The target was Cse3, a CRISPR-associated protein from Actinomycetes, and the sequence used may represent a single domain of it. The binding site consisted mostly of loops, with a few helix and strand residues alongside.

Target sequence: MYLTRAYLNPRRQGAIKLLGNPRALHALIMGCFPDQPPTPPGQTPPRVLWRLDADDVRRPVLWTVSPTRPDYTQLIEDAGWPAAQTPQWESKPYTPLLDRIETGQRYAFRLTASPTYRTASPAPDQRGRRLPHTTARHQLRWLTDKALKHGFTIPPAGAPDDIGPDGEVPLRLQLRHRGKNTFGKRDHKDKPIRVALTTATYEGALDVTDPQALRALLTTGIGQGRAYGCGLLTLARLNK

The binder was a nanobody, which started as: EVQLVESGGGLVQAGGSLRLSCVASGITLSSQQMAWYRQPPGNERDWVATILDSKKGIADSVKGRFTVSRDNAKNTLYLQMNSLEPEDTATYYCWDQNSLIWGQGTLVTVSS

Here is the predicted structure of the unmutated complex.
């Protein structure tokens, strides 16, 4: 497993084309793995997760988690700063970080996900529709409801006396960005349909409850929209 | 209104045992993600244990010594603490992740 960081130049046409089109960015990323063996018939392809962090609009950061090292030379040539004196992409083994994860540790984290729910089943042999969570309250609850299954919990914020007048304690969790992308694709009958992808970027703290489940999450992702840069959770040390 | 009331804290010798209880009202505890946290003197609250349905998590620092459980008929969460050590001295808090509510806490003091 490898963790890779790449810097994009938003002033270049190559980058503008990718930053506005998650499907094009996904296709480009998947083409950067020259050593990846073919997926056997009937098996799921190896997971490649990516997330585009654009907090600095002048230098977006592409994060990638993958089974093999990407070669981002062409990505930087087309969409980065190929003449920069500092490295514009770097890949490191992810296994050392994954192996340090232990129960009870607290980390900062960031995640861009597509929070969804299913409507009630219309019949015993049919699934309900998958719809996005569109409110901040439901988007926050979507993550907190899934956390324990994925080997973590989100701690309460502040001291015990930070309880508001309603008796609720805030979590160490916030939404940094919320987005919506609408695009066309084809259904199983090859008919065009419009699809909306609602995204939420989370930042907060987590306590590790099950290291094995959390390692699986970090390498396989959470939720829908992996082909559109959703589901990659990354850890960092807490600054305080 | 949701309330969580802890009890069972006290003074105990190192190597001893205590059982903490957290009685819930205003909710059905069996449907909630419940946790125990502890706050040692002068420190932040640390996660101790979590339970949801049959799934449990327990911090490595207390693994093999502490056990989280619940009695749905009594609407009560438990923390069984065995082989207590002086570093287990803290105020122990019951937490409901769904309601975002703390209990009032129960003080555990482990003397050497």
């Amino acid at each position: 497993m490898y963790l890779t960081r790449a810097y994009l130049n938003p002033r270049r046409q190559g980058a503008i084309k990718l930053l506005g089109n998650p499907r094009a960015l996904h296709a480009l990323i998947m083409g950067c793995f020259p050593d990846q063996p073919p997926t056997p018939p009937g098996q799921t392809p190896p997971r490649v997760l990516w997330r585009l962090d654009a907090d600095d609009v002048r230098r977006p950061v592409l994060w990638t988690v993958s089974p093999t090292r990407p070669d981002y030379t062409q990505l930087i040539e087309d969409a980065g700063w190929p003449a920069a004196q500092t490295p514009q992409w770097e890949s490191k083994p992810y296994t050392p970080l994954l192996d340090r994860i232990e129960t009870g540790q607290r980390y900062a984290f960031r995640l861009t996900a597509s929070p969804t729910y299913r409507t009630a089943s219309p019949a015993p042999d049919q699934r309900g529709r998958r719809l996005p969570h569109t409110t901040a309250r439901h988007q926050l609850r979507w993550l907190t409801d899934k956390a324990l299954k994925h080997g973590f919990t989100i701690p309460p914020a502040g001291a015990p006396d930070d309880i508001g007048p309603d008796g609720e304690v805030p979590l160490r969790l916030q939404l940094r960005h919320r987005g919506k992308n609408t695009f066309g694709k084809r259904d199983h009958k090859d008919k065009p349909i419009r699809v909306a992808l609602t995204t939420a970027t989370y930042e907060g703290a987590l306590d590790v409850t099950d290291p094995q489940a959390l390692r699986a999450l970090l390498t396989t992702g959470i939720g829908q929209g992996r082909a559109y840069g959703c589901g990659l959770l990354t850890l960092a040390r807490l600054n305080k | 209104e949701v309330q969580l009331v802890e009890s069972g804290g006290g003074l105990v010798q190192a190597g001893g045992s205590l059982r903490l209880s957290c009685v819930a009202s205003g909710i059905t505890l069996s449907s909630q993600q419940m946790a125990w946290y502890r706050q040692p003197p002068g420190n932040e609250r640390d996660w101790v244990a979590t339970i949801l349905d049959s799934k449990k998590g327990i911090a490595d620092s207390v693994k093999g010594r502490f056990t989280v459980s619940r009695d749905n008929a009594k609407n009560t969460l438990y923390l069984q603490m065995n082989s207590l050590e002086p570093e287990d001295t803290a105020t122990y808090y019951c937490w409901d992740q769904n309601s975002l509510i703390w209990g009032q806490g129960t003080l555990v003091t482990v003397s050497s």

Residues are numbered sequentially along each chain, not by an antibody scheme. All structures and outcomes here came from computational prediction, and none was tested in the laboratory.

In the starting model, the binder's Y37, W95, L100 and W102 covered a nonpolar patch formed by target P156, V169 and L171. The binder's Q33, T50 and L52 gathered around the target's helical L148, while framework W47 lay against target T103, G104, D207 and T209.

The first candidate changed Q to E at position 33, in CDR1, where the glutamine rested against target L148. It was predicted to bind far more weakly, and the starting design was kept. No reliable binding pose emerged. Glutamate is about the size of glutamine, so the likely problem was a charge next to a nonpolar leucine.

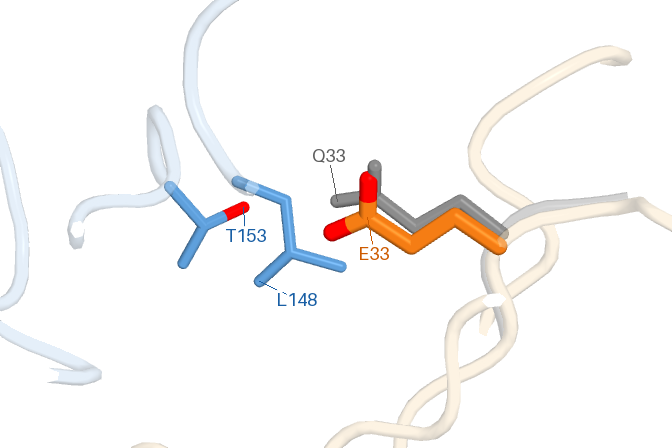
Q to E at position 33, overlaid on the earlier design's pose, with the old side chain in gray, the new one in orange, and target L148 and T153 in blue. Only one of the repeated predictions is pictured each time, with dashes for its possible hydrogen bonds; a bond that most other predictions lack is treated as absent in the text.

Next came W to M at position 95, in CDR3, where the tryptophan contacted target P156, V169 and L171. The result was a large predicted loss, and the mutation was dropped. The binder could no longer be placed with confidence. A slim, flexible methionine probably could not cover the patch as the broad ring had.

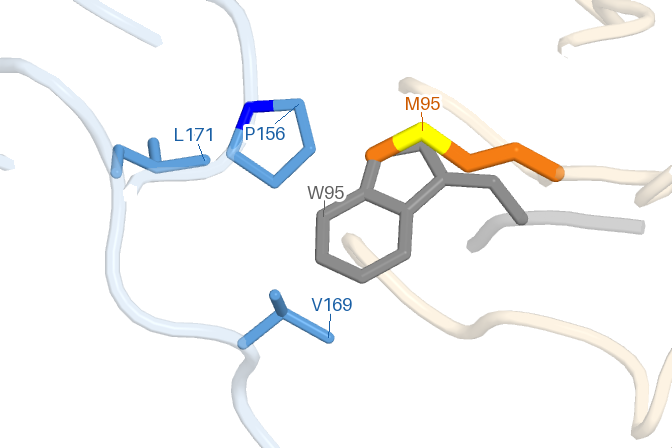
W to M at position 95, with target P156, V169 and L171.

Also in CDR3, L to Y at position 100 replaced a leucine that lay against target E168 and L171 and formed a backbone-to-backbone hydrogen bond with V169. This was a much poorer predicted binder than the starting design. Its pose was uncertain, but the larger, rigid ring may have been hard to fit where the two backbones met.

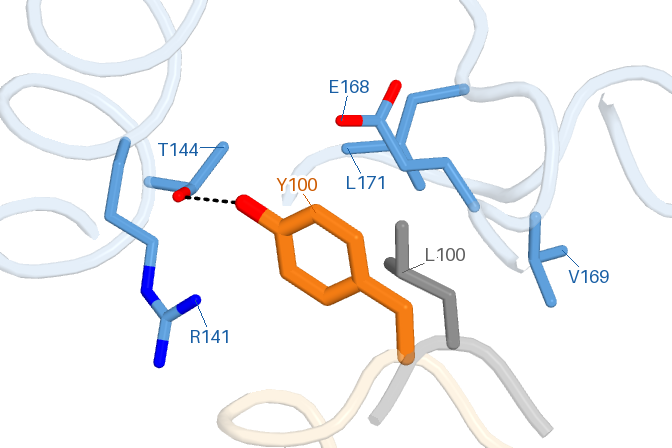
L to Y at position 100, with target R141, T144, E168, V169 and L171.

In CDR2, A to N at position 59 altered a residue that only grazed target T103. Predicted binding was improved, and this became the best design so far. The asparagine brushed both T103 and G104. A longer, polar side chain may have suited this surface, though such light contacts did not establish a reason.

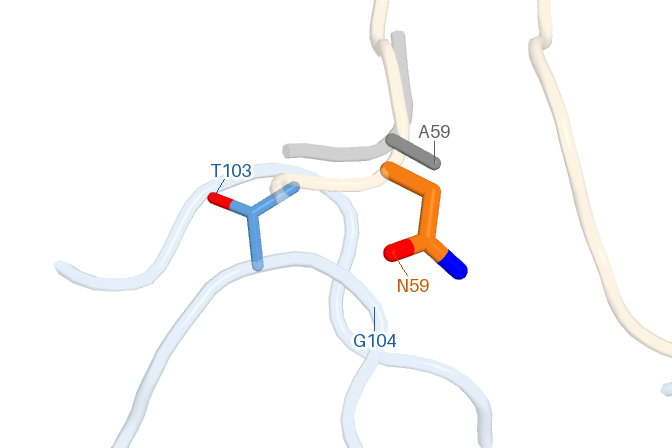
A to N at position 59, with target T103 and G104.

With N59 in place, the next mutation was N to R at position 98, a CDR3 residue with no consistent target contact. Predicted binding was essentially unchanged, so N98 stayed. The arginine formed a salt bridge with target D145 but also pressed against the positively charged R141. Attraction and repulsion plausibly cancelled.

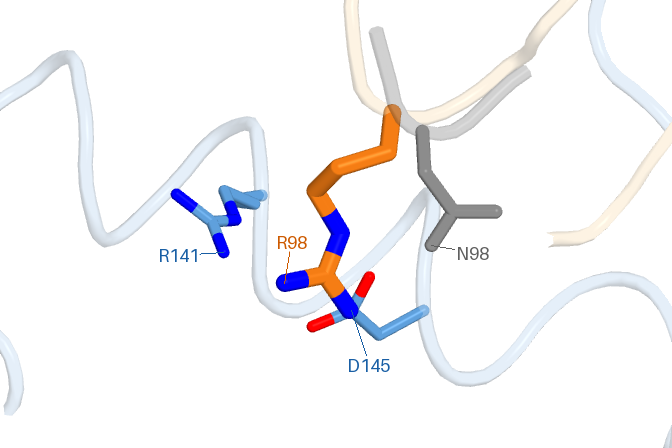
N to R at position 98, with target R141 and D145.

One residue along, S to K at position 99 replaced a serine in glancing contact with target E168. The candidate was predicted to bind more tightly and became the best design so far. The lysine also only skimmed E168, so direct contacts did not explain the gain. Longer-range attraction to this acidic loop was one possibility.

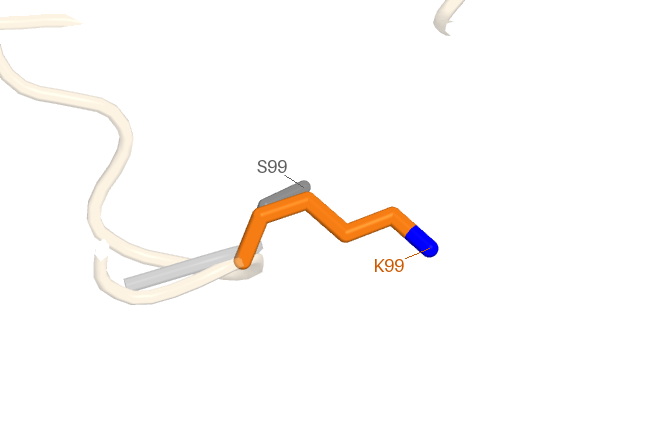
S to K at position 99, with no target residue near enough to be drawn.

The design carrying N59 and K99 then received L to R at position 100, where the leucine still touched target E168 and L171 and paired with the V169 backbone. Predicted binding was reduced, and leucine was retained. The arginine preserved those contacts and even added salt bridges to target D166 and E168, so the loss had no obvious source. Exposed salt bridges often contribute little, and they may not have made up for leucine's compact, nonpolar fit against L171.

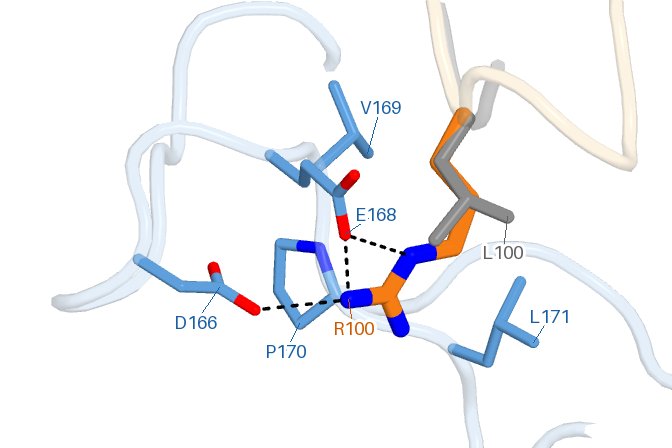
L to R at position 100, with target D166, E168, V169, P170 and L171.

Another candidate changed N to D at position 98. In the best design so far, this asparagine's backbone made a hydrogen bond to target R141. There was no clear predicted gain or loss, and the mutation was set aside. Aspartate kept that bond and formed a salt bridge with R141, but sat near the negatively charged target D145. Either charge at this position apparently met both a partner and an opponent.

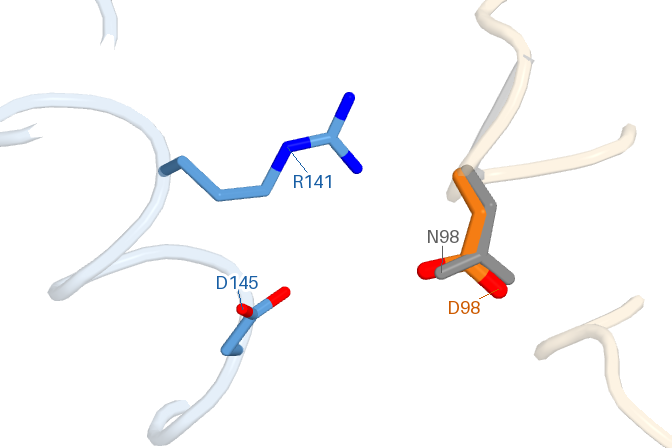
N to D at position 98, with target R141 and D145.

In CDR1, Q to K at position 33 replaced a glutamine that now hydrogen-bonded to target T153 as well as touching L148. The mutation was predicted to destabilize the complex severely and was discarded. No dependable pose was found. Since both charges had fared badly here, the position seemed to need a neutral side chain, perhaps because shielding a charge from water is costly.

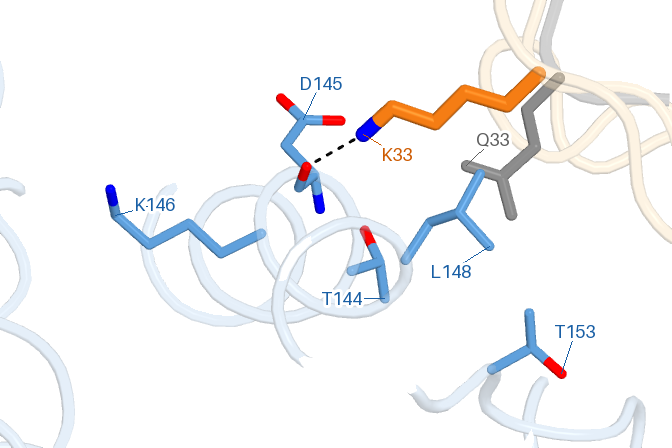
Q to K at position 33, with target T144, D145, K146, L148 and T153.

The following mutation, K to R at position 99, exchanged the lysine that lightly touched target E168. Predicted binding stayed about level, and K99 remained. Arginine made the same marginal contact, consistent with positive charge mattering more here than exact shape.

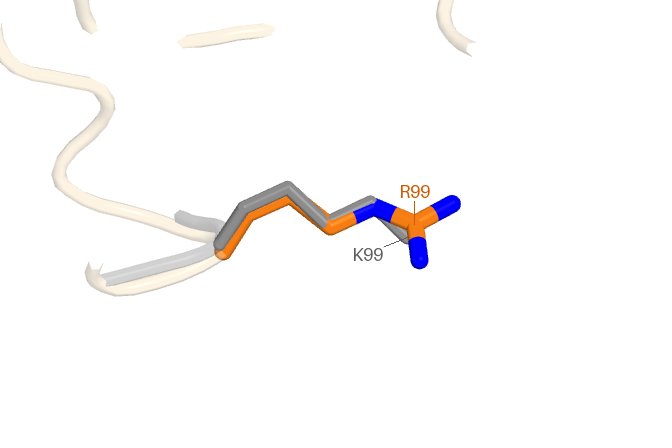
K to R at position 99, with no target residue close enough to show.

In CDR2, L to Y at position 52 changed a residue that leaned on target L148. The candidate was a comparable predicted binder and was not carried forward. Tyrosine leaned on the same residue, and its extra bulk and hydroxyl apparently found nothing more to engage.

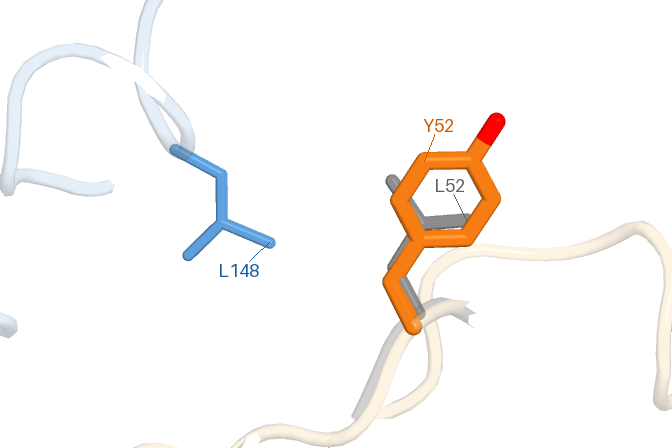
L to Y at position 52, with target L148.

Then N to A at position 59 restored the original residue where asparagine had brushed target T103 and G104. This brought a predicted loss, so N59 was kept. Alanine made the same faint contacts, which left the cause unclear, but the preference for asparagine had now appeared with both serine and lysine at position 99.

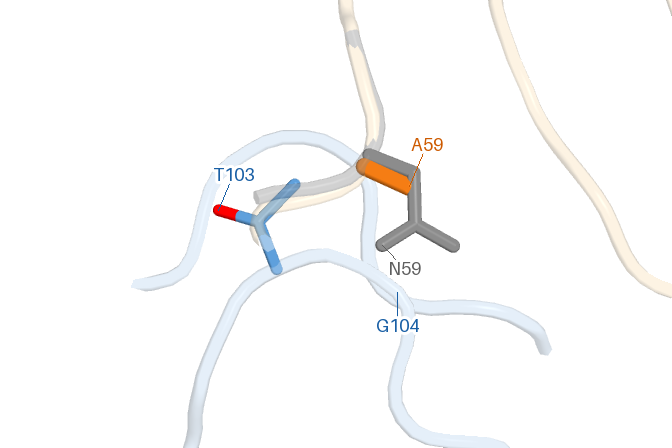
N to A at position 59, with target T103 and G104.

Back in CDR3, L to F at position 100 replaced the leucine lying along target E168, V169 and L171. Predicted binding was sharply reduced, and the best design so far stood. As with tyrosine, the complex could not be modelled confidently. Phenylalanine lacks tyrosine's hydroxyl, which pointed to the aromatic ring as the likely shared difficulty.

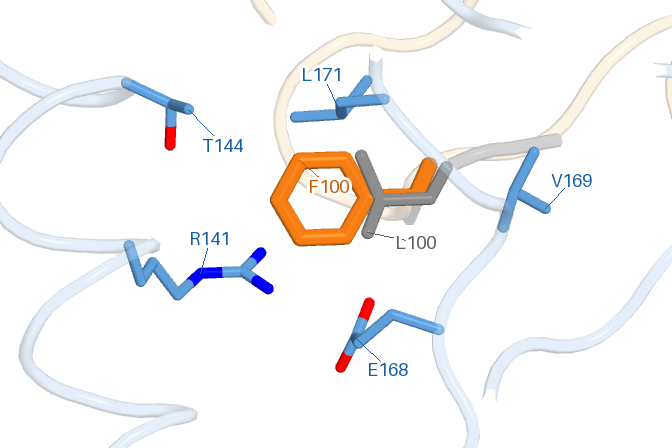
L to F at position 100, with target R141, T144, E168, V169 and L171.

In CDR2, G to Y at position 57 replaced a glycine that scarcely reached target T209. The mutation was predicted to stabilize the complex greatly and was kept. The tyrosine lay against both target L148 and T209, probably filling space that glycine had left empty. Elsewhere, binder R45 gained a hydrogen bond to the backbone of target G158, and binder K55 lost its contact with L148, so a wider adjustment may also have contributed.

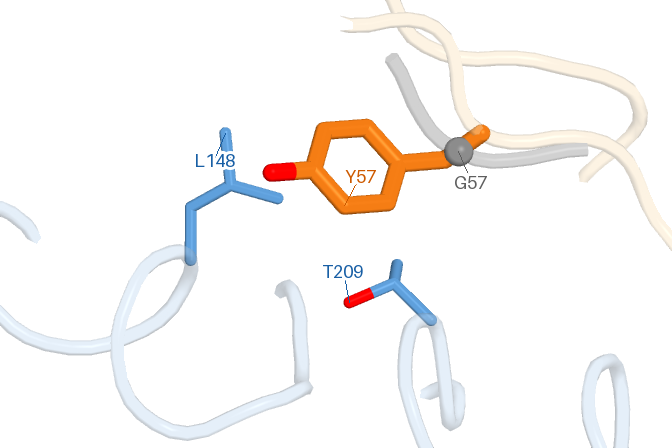
G to Y at position 57, with target L148 and T209.

That candidate was the best overall, combining G to Y at position 57, A to N at position 59 and S to K at position 99. It was predicted to bind far more tightly than the starting design, and its interface was modelled with confidence.

Final sequence: EVQLVESGGGLVQAGGSLRLSCVASGITLSSQQMAWYRQPPGNERDWVATILDSKKYINDSVKGRFTVSRDNAKNTLYLQMNSLEPEDTATYYCWDQNKLIWGQGTLVTVSS

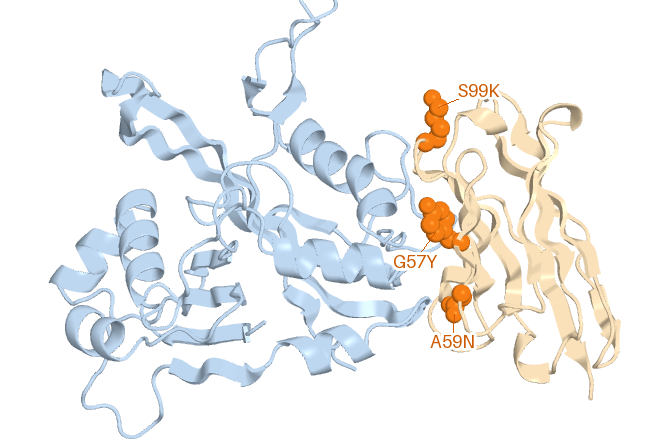
The whole final complex, with the target in pale blue, the binder in pale orange, and side chains that differ from the start as orange spheres.

Taken together, the predictions favored close coverage of two nonpolar areas of the target. Binder W95, L100, W102 and Y37 covered the patch of P156, V169 and L171, while Q33, T50, L52 and Y57 surrounded target L148, with Y57 also reaching T209. Other binder contacts were present in the final model but never tested by mutation, including those of W47, the hydrogen bond from Q97 to the backbone of target I154, and salt bridges from E44 to target R106 and R172.

On the binder, the predictions favored large aromatic side chains at 57 (tyrosine) and 95 (tryptophan), leucine at 100, neutral glutamine at 33, asparagine at 59 and a positive residue at 99. They showed no benefit from a charge at 98 or tyrosine at 52. They argued against either charge at 33, methionine at 95, and aromatic rings or arginine at 100, even though the arginine offered new salt bridges.